Target, a GNAT family acetyltransferase from Burkholderiaceae: MSANIAAGGQITGRIQIRRLETAAEVADAFPLMHQLRPHLADAAELVTRWRRQTGDGYHLAGLWDGERLVALAGYRFADNLIVGHHTYVDDLVTDANARSGGYGRQLMDWLKAETKAAGCTELVLDTPLTNVLGHRFYYRNGLLARALRFYFPID

Starting design, a 77-residue minibinder: MLEEMLDEILEEYFKTGDEKKLKEFNKLAVEYPDEKELFLKEYKKFRKKFPDKPGRALLVKQIVKVLFGYTDEEMDS

Predicted structure:
Amino acid sequence: MSANIAAGGQITGRIQIRRLETAAEVADAFPLMHQLRPHLADAAELVTRWRRQTGDGYHLAGLWDGERLVALAGYRFADNLIVGHHTYVDDLVTDANARSGGYGRQLMDWLKAETKAAGCTELVLDTPLTNVLGHRFYYRNGLLARALRFYFPID
Amino acid sequence: MLEEMLDEILEEYFKTGDEKKLKEFNKLAVEYPDEKELFLKEYKKFRKKFPDKPGRALLVKQIVKVLFGYTDEEMDS
């Protein structure tokens, strides 16, 4: 039975969330990813990095509202001794010009569903201590902060 | 009713460290955004009741502080 047609055909469901699978799609995501990663020089660099990261299990998902790409999630499934099988979210951004659409929550709910479908027991991410609005967003979406991330630059 | 629920949740969390209780606490804080003064009061009550559990108090403090927009001064007073 084609449940996908019914779900995908909803008029009230202008929202589409899916993985980007082609270099062309990834290149088109550059303006939005650049809001999060301003050090990226251009779309070609994003595509090059995406191809490399895909080899390490990276997935890039987009949220479209109609024809407009308004949010991105870069994530991977990983396994470690601390949390077991889990989703790690590397990148999460909503278009600054599309605020108040609730897109961040919708993409987070999608990531939680993908995490469950993959047999993972946790969804995990890090964010800077200074990202106060991000902290509020994560708590409002049911994520709890329970660790600090330390770093040491290697020359 | 909410206060009583918060008492039960925080009592169990502070006694055991059970993160499921911390998750329940967070869920209630999200569900009741207009009750910020009650959540602050409950945090301060249990911080005082369990002075030997500063790590647990820290995690509860962060939820209340971040969700309700309190300053460190307001949380620590």

The site on the target combines a helical stretch (Val132, His135, Arg136, Tyr139, Arg140) with the loop from Gly142 to Arg146. From binder helix 2, Glu19, Leu22, Asn26 and Val30 meet that loop and the end of the target helix. From binder helix 4, Ile63, Val66 and Leu67 gather around target Tyr139. All structures and effects on binding described here are computed predictions, not measurements.

Each step mutates the current lead, meaning the best binder design up to that point.

## Step 1: Asn26→Ala

Binder Asn26 hydrogen-bonds to the backbone of target Tyr139 and rests against target Leu144. With alanine here, the design underperforms the start in silico and is set aside. The mutant cannot be placed reliably on the target, probably because a methyl group cannot replace the amide's hydrogen bond.

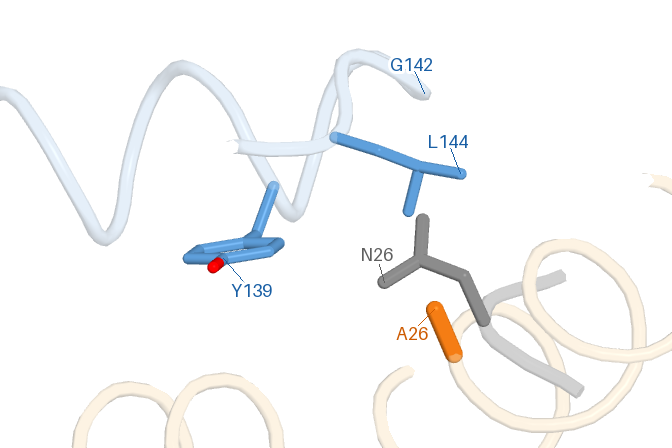
Asn26→Ala, with the old side chain in gray, the new one in orange, and target Tyr139, Gly142 and Leu144 in blue. Dashes in these pictures mark polar contacts in a single prediction; some don't hold up in repeat predictions, and the text doesn't count them.

## Step 2: Leu22→Val

Binder Leu22 makes a hydrophobic contact with target Leu144. Shortening it to valine underperforms by a wide margin in silico, so the starting design stays. No dependable binding arrangement emerges, which suggests that leucine's extra reach helps hold the target loop.

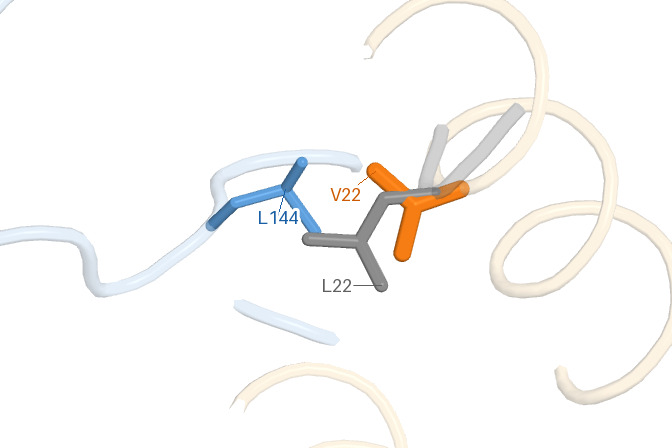
Leu22→Val beside target Leu144.

## Step 3: Ile63→Met

Methionine replaces binder Ile63, which lies against target Tyr139. This mutation outperforms the start in silico and gives a new lead. Met63 touches the same tyrosine, so the contacts alone do not explain the gain. Its flexible, unbranched chain may fit the ring more closely.

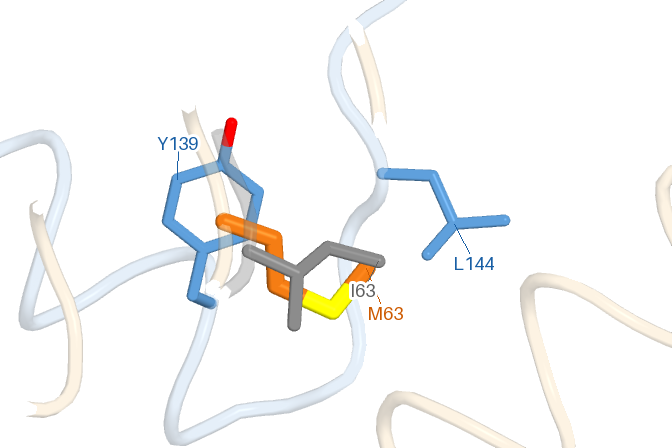
Ile63→Met with target Tyr139 and Leu144.

## Step 4: Met63→Arg

Binder Met63, in contact with target Tyr139, becomes arginine. In silico the variant severely underperforms the current lead, and methionine is kept. Its position on the target is uncertain. A likely cause is the cost of burying a charge where a nonpolar side chain sat.

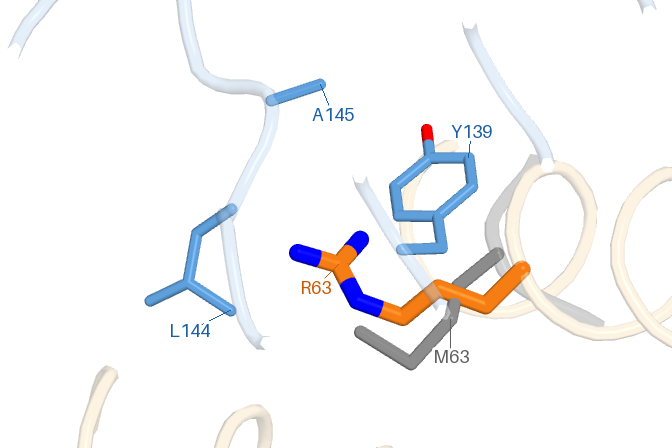
Met63→Arg near target Tyr139, Leu144 and Ala145.

## Step 5: Glu19→Asp and Val30→His

Binder Glu19 forms a salt bridge with target Arg146, while binder Val30 leans on target Arg140. Together the mutations underperform in silico, and neither is retained.

The shorter Asp19 loses the salt bridge and only grazes target Leu144. His30 stays against Arg140 and hydrogen-bonds to the target backbone at Tyr139 and Arg140. Binder Asn26 and Gln62 also gain packing against Tyr139, and Gln62 hydrogen-bonds to target His135. Losing the charge pair may outweigh these additions, but the two mutations' effects cannot be separated.

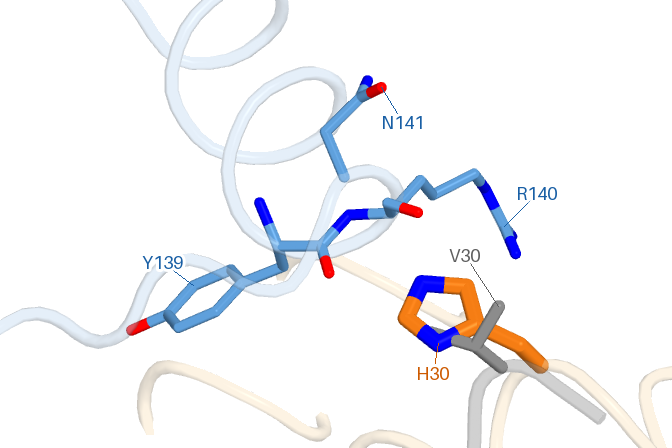
Val30→His with target Tyr139, Arg140 and Asn141.

## Step 6: Leu59→Phe and Lys61→Arg

Binder Leu59 only brushes target Ala145 and Arg146, and binder Lys61 has no lasting contact with the target. The double mutant underperforms the current lead in silico and is dropped. Phe59 now packs against Arg146, while Arg61 remains uninvolved. These contacts do not account for the decline, and either mutation could be responsible.

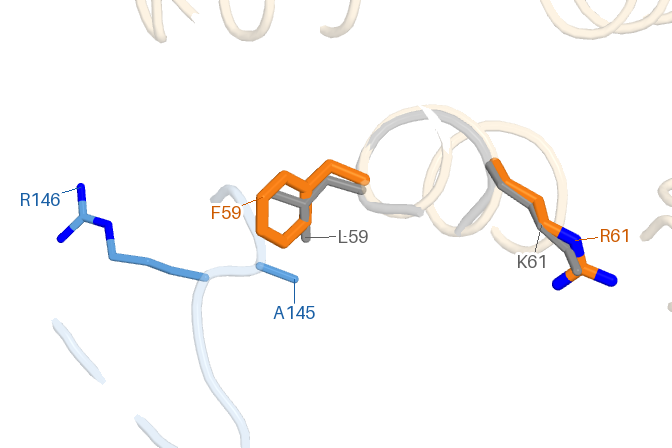
Leu59→Phe and Lys61→Arg, shown with target Ala145 and Arg146.

## Step 7: Gln62→Trp and Met63→Trp

Tryptophans replace binder Gln62, which skims target Tyr139, and Met63, which sits against it. The pair underperforms heavily in silico, leaving the lead unchanged. The prediction settles on no trustworthy complex, perhaps because adjacent indole rings are too bulky for the space around the tyrosine.

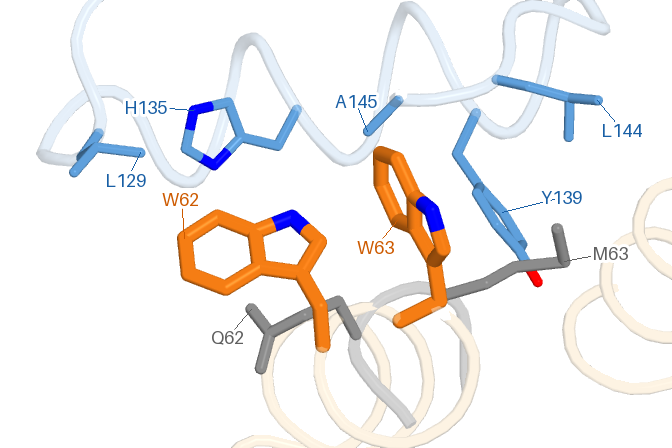
Gln62→Trp and Met63→Trp among target residues including His135, Tyr139 and Leu144.

## Step 8: Asn26→Asp

Aspartate preserves the shape of binder Asn26, which bonds to the target's Tyr139 backbone and touches its Leu144. The result greatly underperforms in silico and is discarded. Asp26 still touches Leu144, but the hydrogen bond is gone. A carboxylate cannot donate to a backbone carbonyl and may repel it, so this position probably needs a donor.

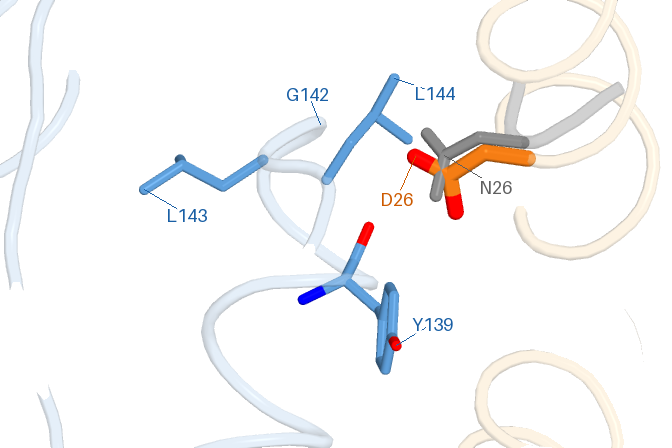
Asn26→Asp with target Tyr139, Gly142, Leu143 and Leu144.

## Step 9: Leu22→Val

Binder Leu22, the partner of target Leu144, again becomes valine, now in a design carrying Met63. It underperforms the current lead in silico, so leucine stays. This time the complex holds together and Val22 reaches Leu144, though presumably less snugly. Met63 may cushion the loss, which is smaller than in step 2.

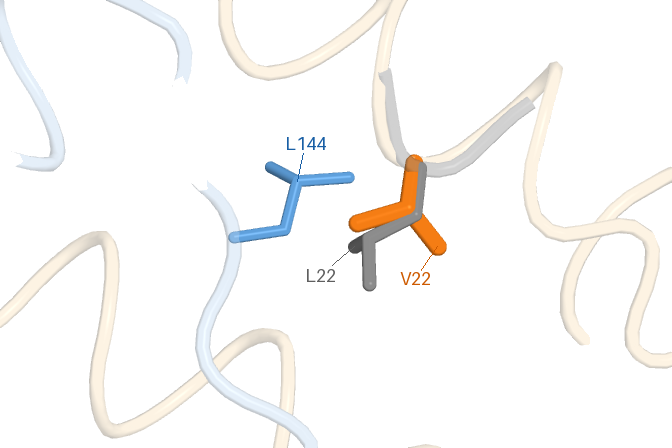
Leu22→Val next to target Leu144.

## Step 10: Asn26→Gln

Glutamine adds a methylene to binder Asn26, which engages the target's Tyr139 backbone and Leu144. The variant performs about level with the current lead in silico, and Asn26 is kept.

Gln26 hydrogen-bonds to the target backbone at Tyr139 and Leu143 and packs against Gly142 and Leu144. Binder Glu19 and Lys23 also pick up contact with Leu144. The extra contacts bring no clear benefit, but comparison with alanine and aspartate suggests that the amide donor is what matters.

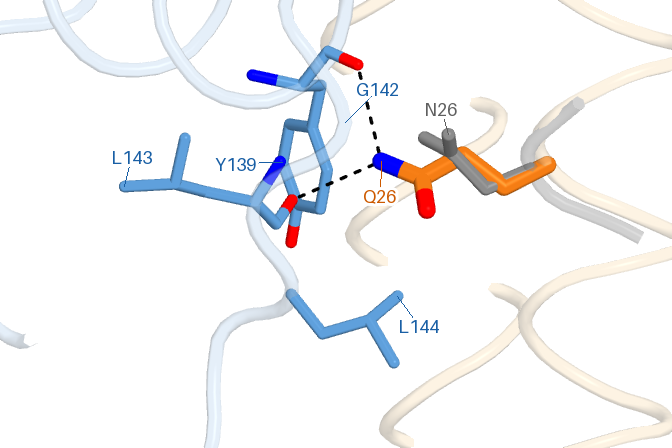
Asn26→Gln with target Tyr139, Gly142, Leu143 and Leu144.

## Step 11: Met63→Ile and Met75→Ile

Binder Met63 rests on target Tyr139, whereas Met75, in binder helix 5, has no stable target contact. Changing both to isoleucine underperforms in silico, and both methionines remain. Ile63 still meets Tyr139, and Ile75 stays out of the interface. Undoing step 3 is the likeliest cause, although position 75 may contribute.

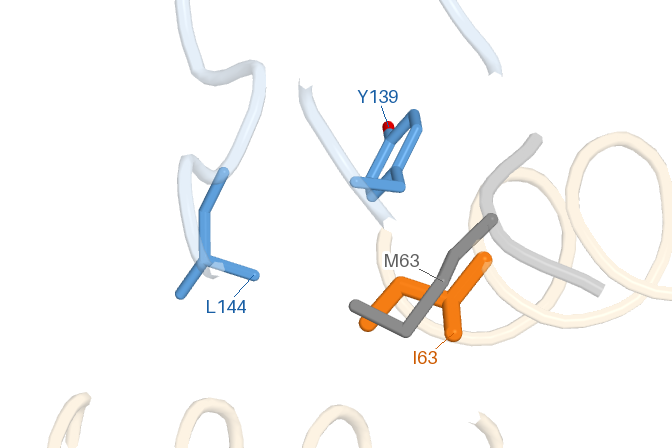
Met63→Ile with target Tyr139 and Leu144.

## Step 12: Met63→Phe

An aromatic ring takes the place of binder Met63 against target Tyr139. The current lead outperforms this variant in silico and is retained. Phe63 keeps the tyrosine contact, and binder Glu19 gains one with target Leu144. However, binder Asn26 loses both its hydrogen bond and its Leu144 contact, and binder Leu67 leaves Tyr139. The rigid ring seems to fit only by displacing other parts of the interface.

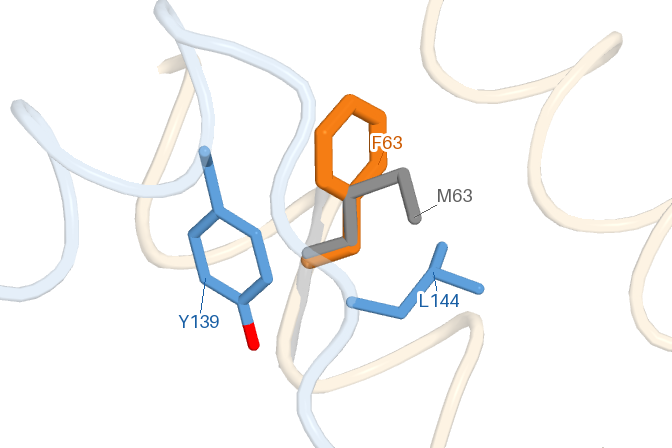
Met63→Phe beside target Tyr139 and Leu144.

## Step 13: Gln62→His

Binder Gln62 makes only glancing contact with target Tyr139. Histidine here outperforms the current lead in silico and is carried forward. His62 packs against target His135 and Tyr139 and hydrogen-bonds to the tyrosine, while binder Leu67 loses touch with target Arg140. A compact polar ring plausibly suits these two aromatic neighbours by offering both a flat surface and a hydrogen-bonding group.

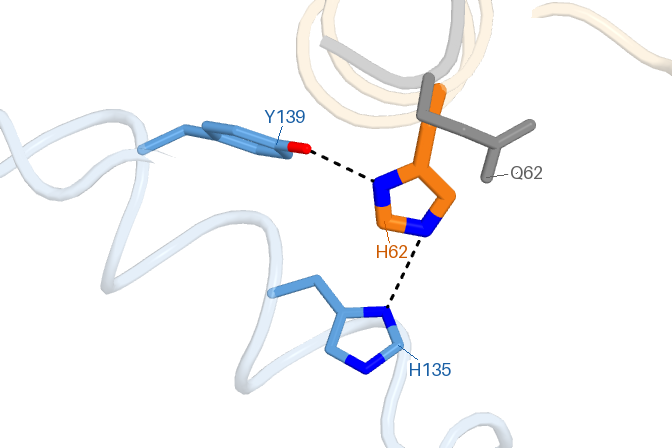
Gln62→His with target His135 and Tyr139.

## Step 14: Tyr13→Phe and Gly69→Asp

Tyr13, in binder helix 1, has no persistent target contact, and Gly69, in a binder loop, just reaches target Arg136. In silico the double mutant outperforms the current lead, so both mutations are adopted. Asp69 forms a salt bridge with Arg136, while Phe13 remains outside the interface. The new charge pair is a plausible explanation, but neither mutation is tested alone.

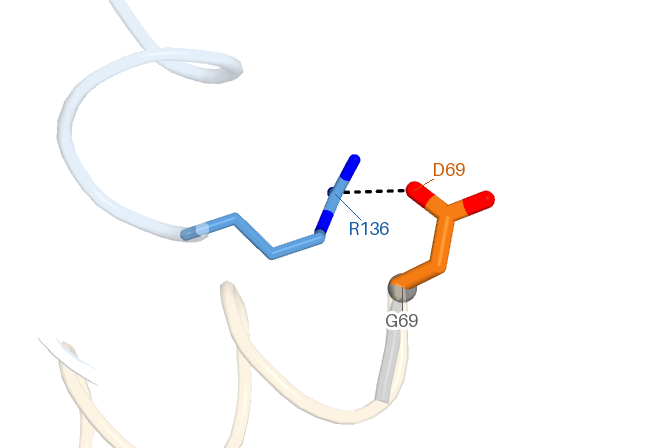
Gly69→Asp with target Arg136.

## Step 15: Val30→Leu

Binder Val30, which lies against target Arg140, grows to leucine. The change underperforms in silico and is not kept. Leu30 touches the same arginine, so the contacts give no clear reason. The smaller valine may simply fit better.

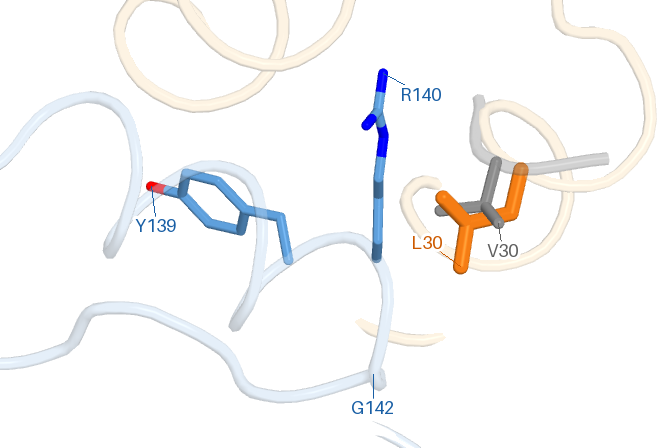
Val30→Leu near target Tyr139, Arg140 and Gly142.

## Step 16: Val66→Gln

Binder Val66 nestles among target His135, Arg136 and Tyr139 and has a backbone hydrogen bond to Arg136. Glutamine underperforms sharply in silico, so valine stays. Gln66 keeps the backbone bond and its contacts with both rings, and adds a hydrogen bond to His135. It no longer packs against Arg136, though binder Asp69 now does. Putting a longer, polar side chain in this niche probably costs more than the new bond returns.

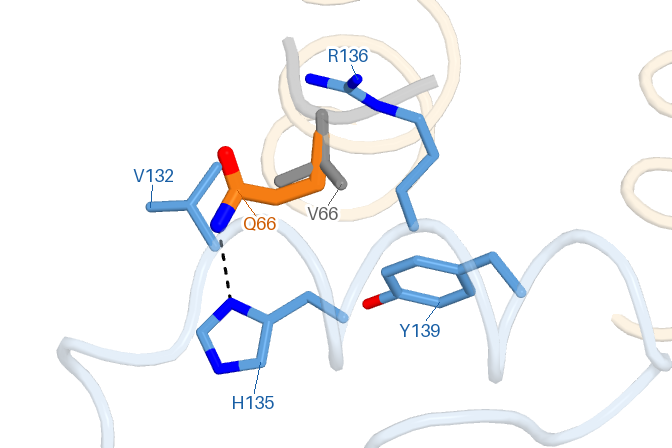
Val66→Gln with target Val132, His135, Arg136 and Tyr139.

## Step 17: Met63→Trp

Binder Met63, still resting on target Tyr139, becomes tryptophan with no accompanying mutation. This design underperforms the current lead by a large margin in silico and is rejected. No reliable placement is found, consistent with crowding and suggesting that Trp63 alone could have caused the result in step 7.

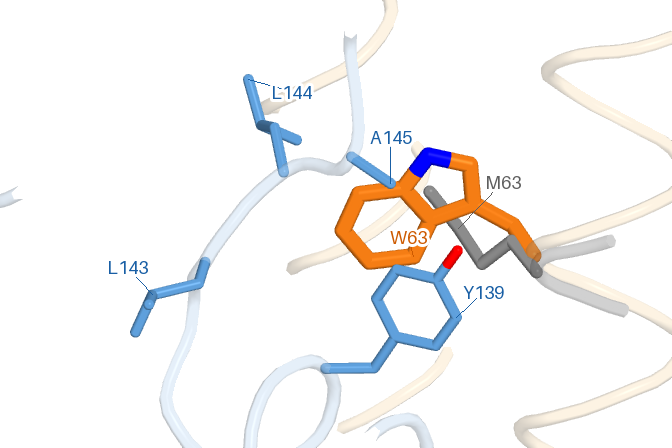
Met63→Trp with target Tyr139, Leu143, Leu144 and Ala145.

## The resulting design

Best design overall: MLEEMLDEILEEFFKTGDEKKLKEFNKLAVEYPDEKELFLKEYKKFRKKFPDKPGRALLVKHMVKVLFDYTDEEMDS

It carries Tyr13→Phe, Gln62→His, Ile63→Met and Gly69→Asp, and far outperforms the start in silico. Its interface is predicted with confidence and shows binder His62 hydrogen-bonding to both target His135 and Tyr139.

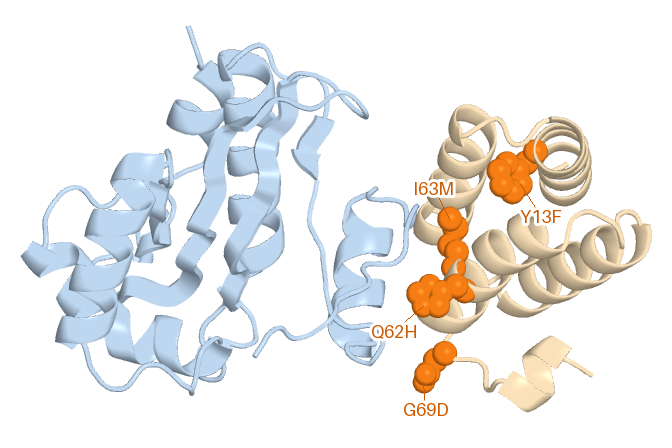
The final complex, with the target in pale blue, the binder in pale orange, and side chains that differ from the start as orange spheres.

## What this target wants

Along the target helix, the predictions favor close packing around Tyr139 by side chains of modest size. On the binder, that means flexible, nonpolar methionine at 63, small hydrophobic valine at 66 and a polar histidine ring at 62, with Leu67 alongside. Toward the target loop, they favor a full-length leucine at binder position 22 against target Leu144, and an amide at 26, either asparagine or glutamine, to bond with the target backbone. Valine is preferred to leucine at binder position 30, against target Arg140.

The best design also pairs binder Glu19 with target Arg146 and binder Asp69 with target Arg136. Both acids look worth keeping, though the evidence for each comes from a double mutation.

The predictions argue against arginine or aromatic rings at binder position 63, glutamine at 66, shortening Leu22 and removing the donor at 26. They also caution against choosing mutations for added contacts alone, since several variants gain contacts without any improvement in predicted binding.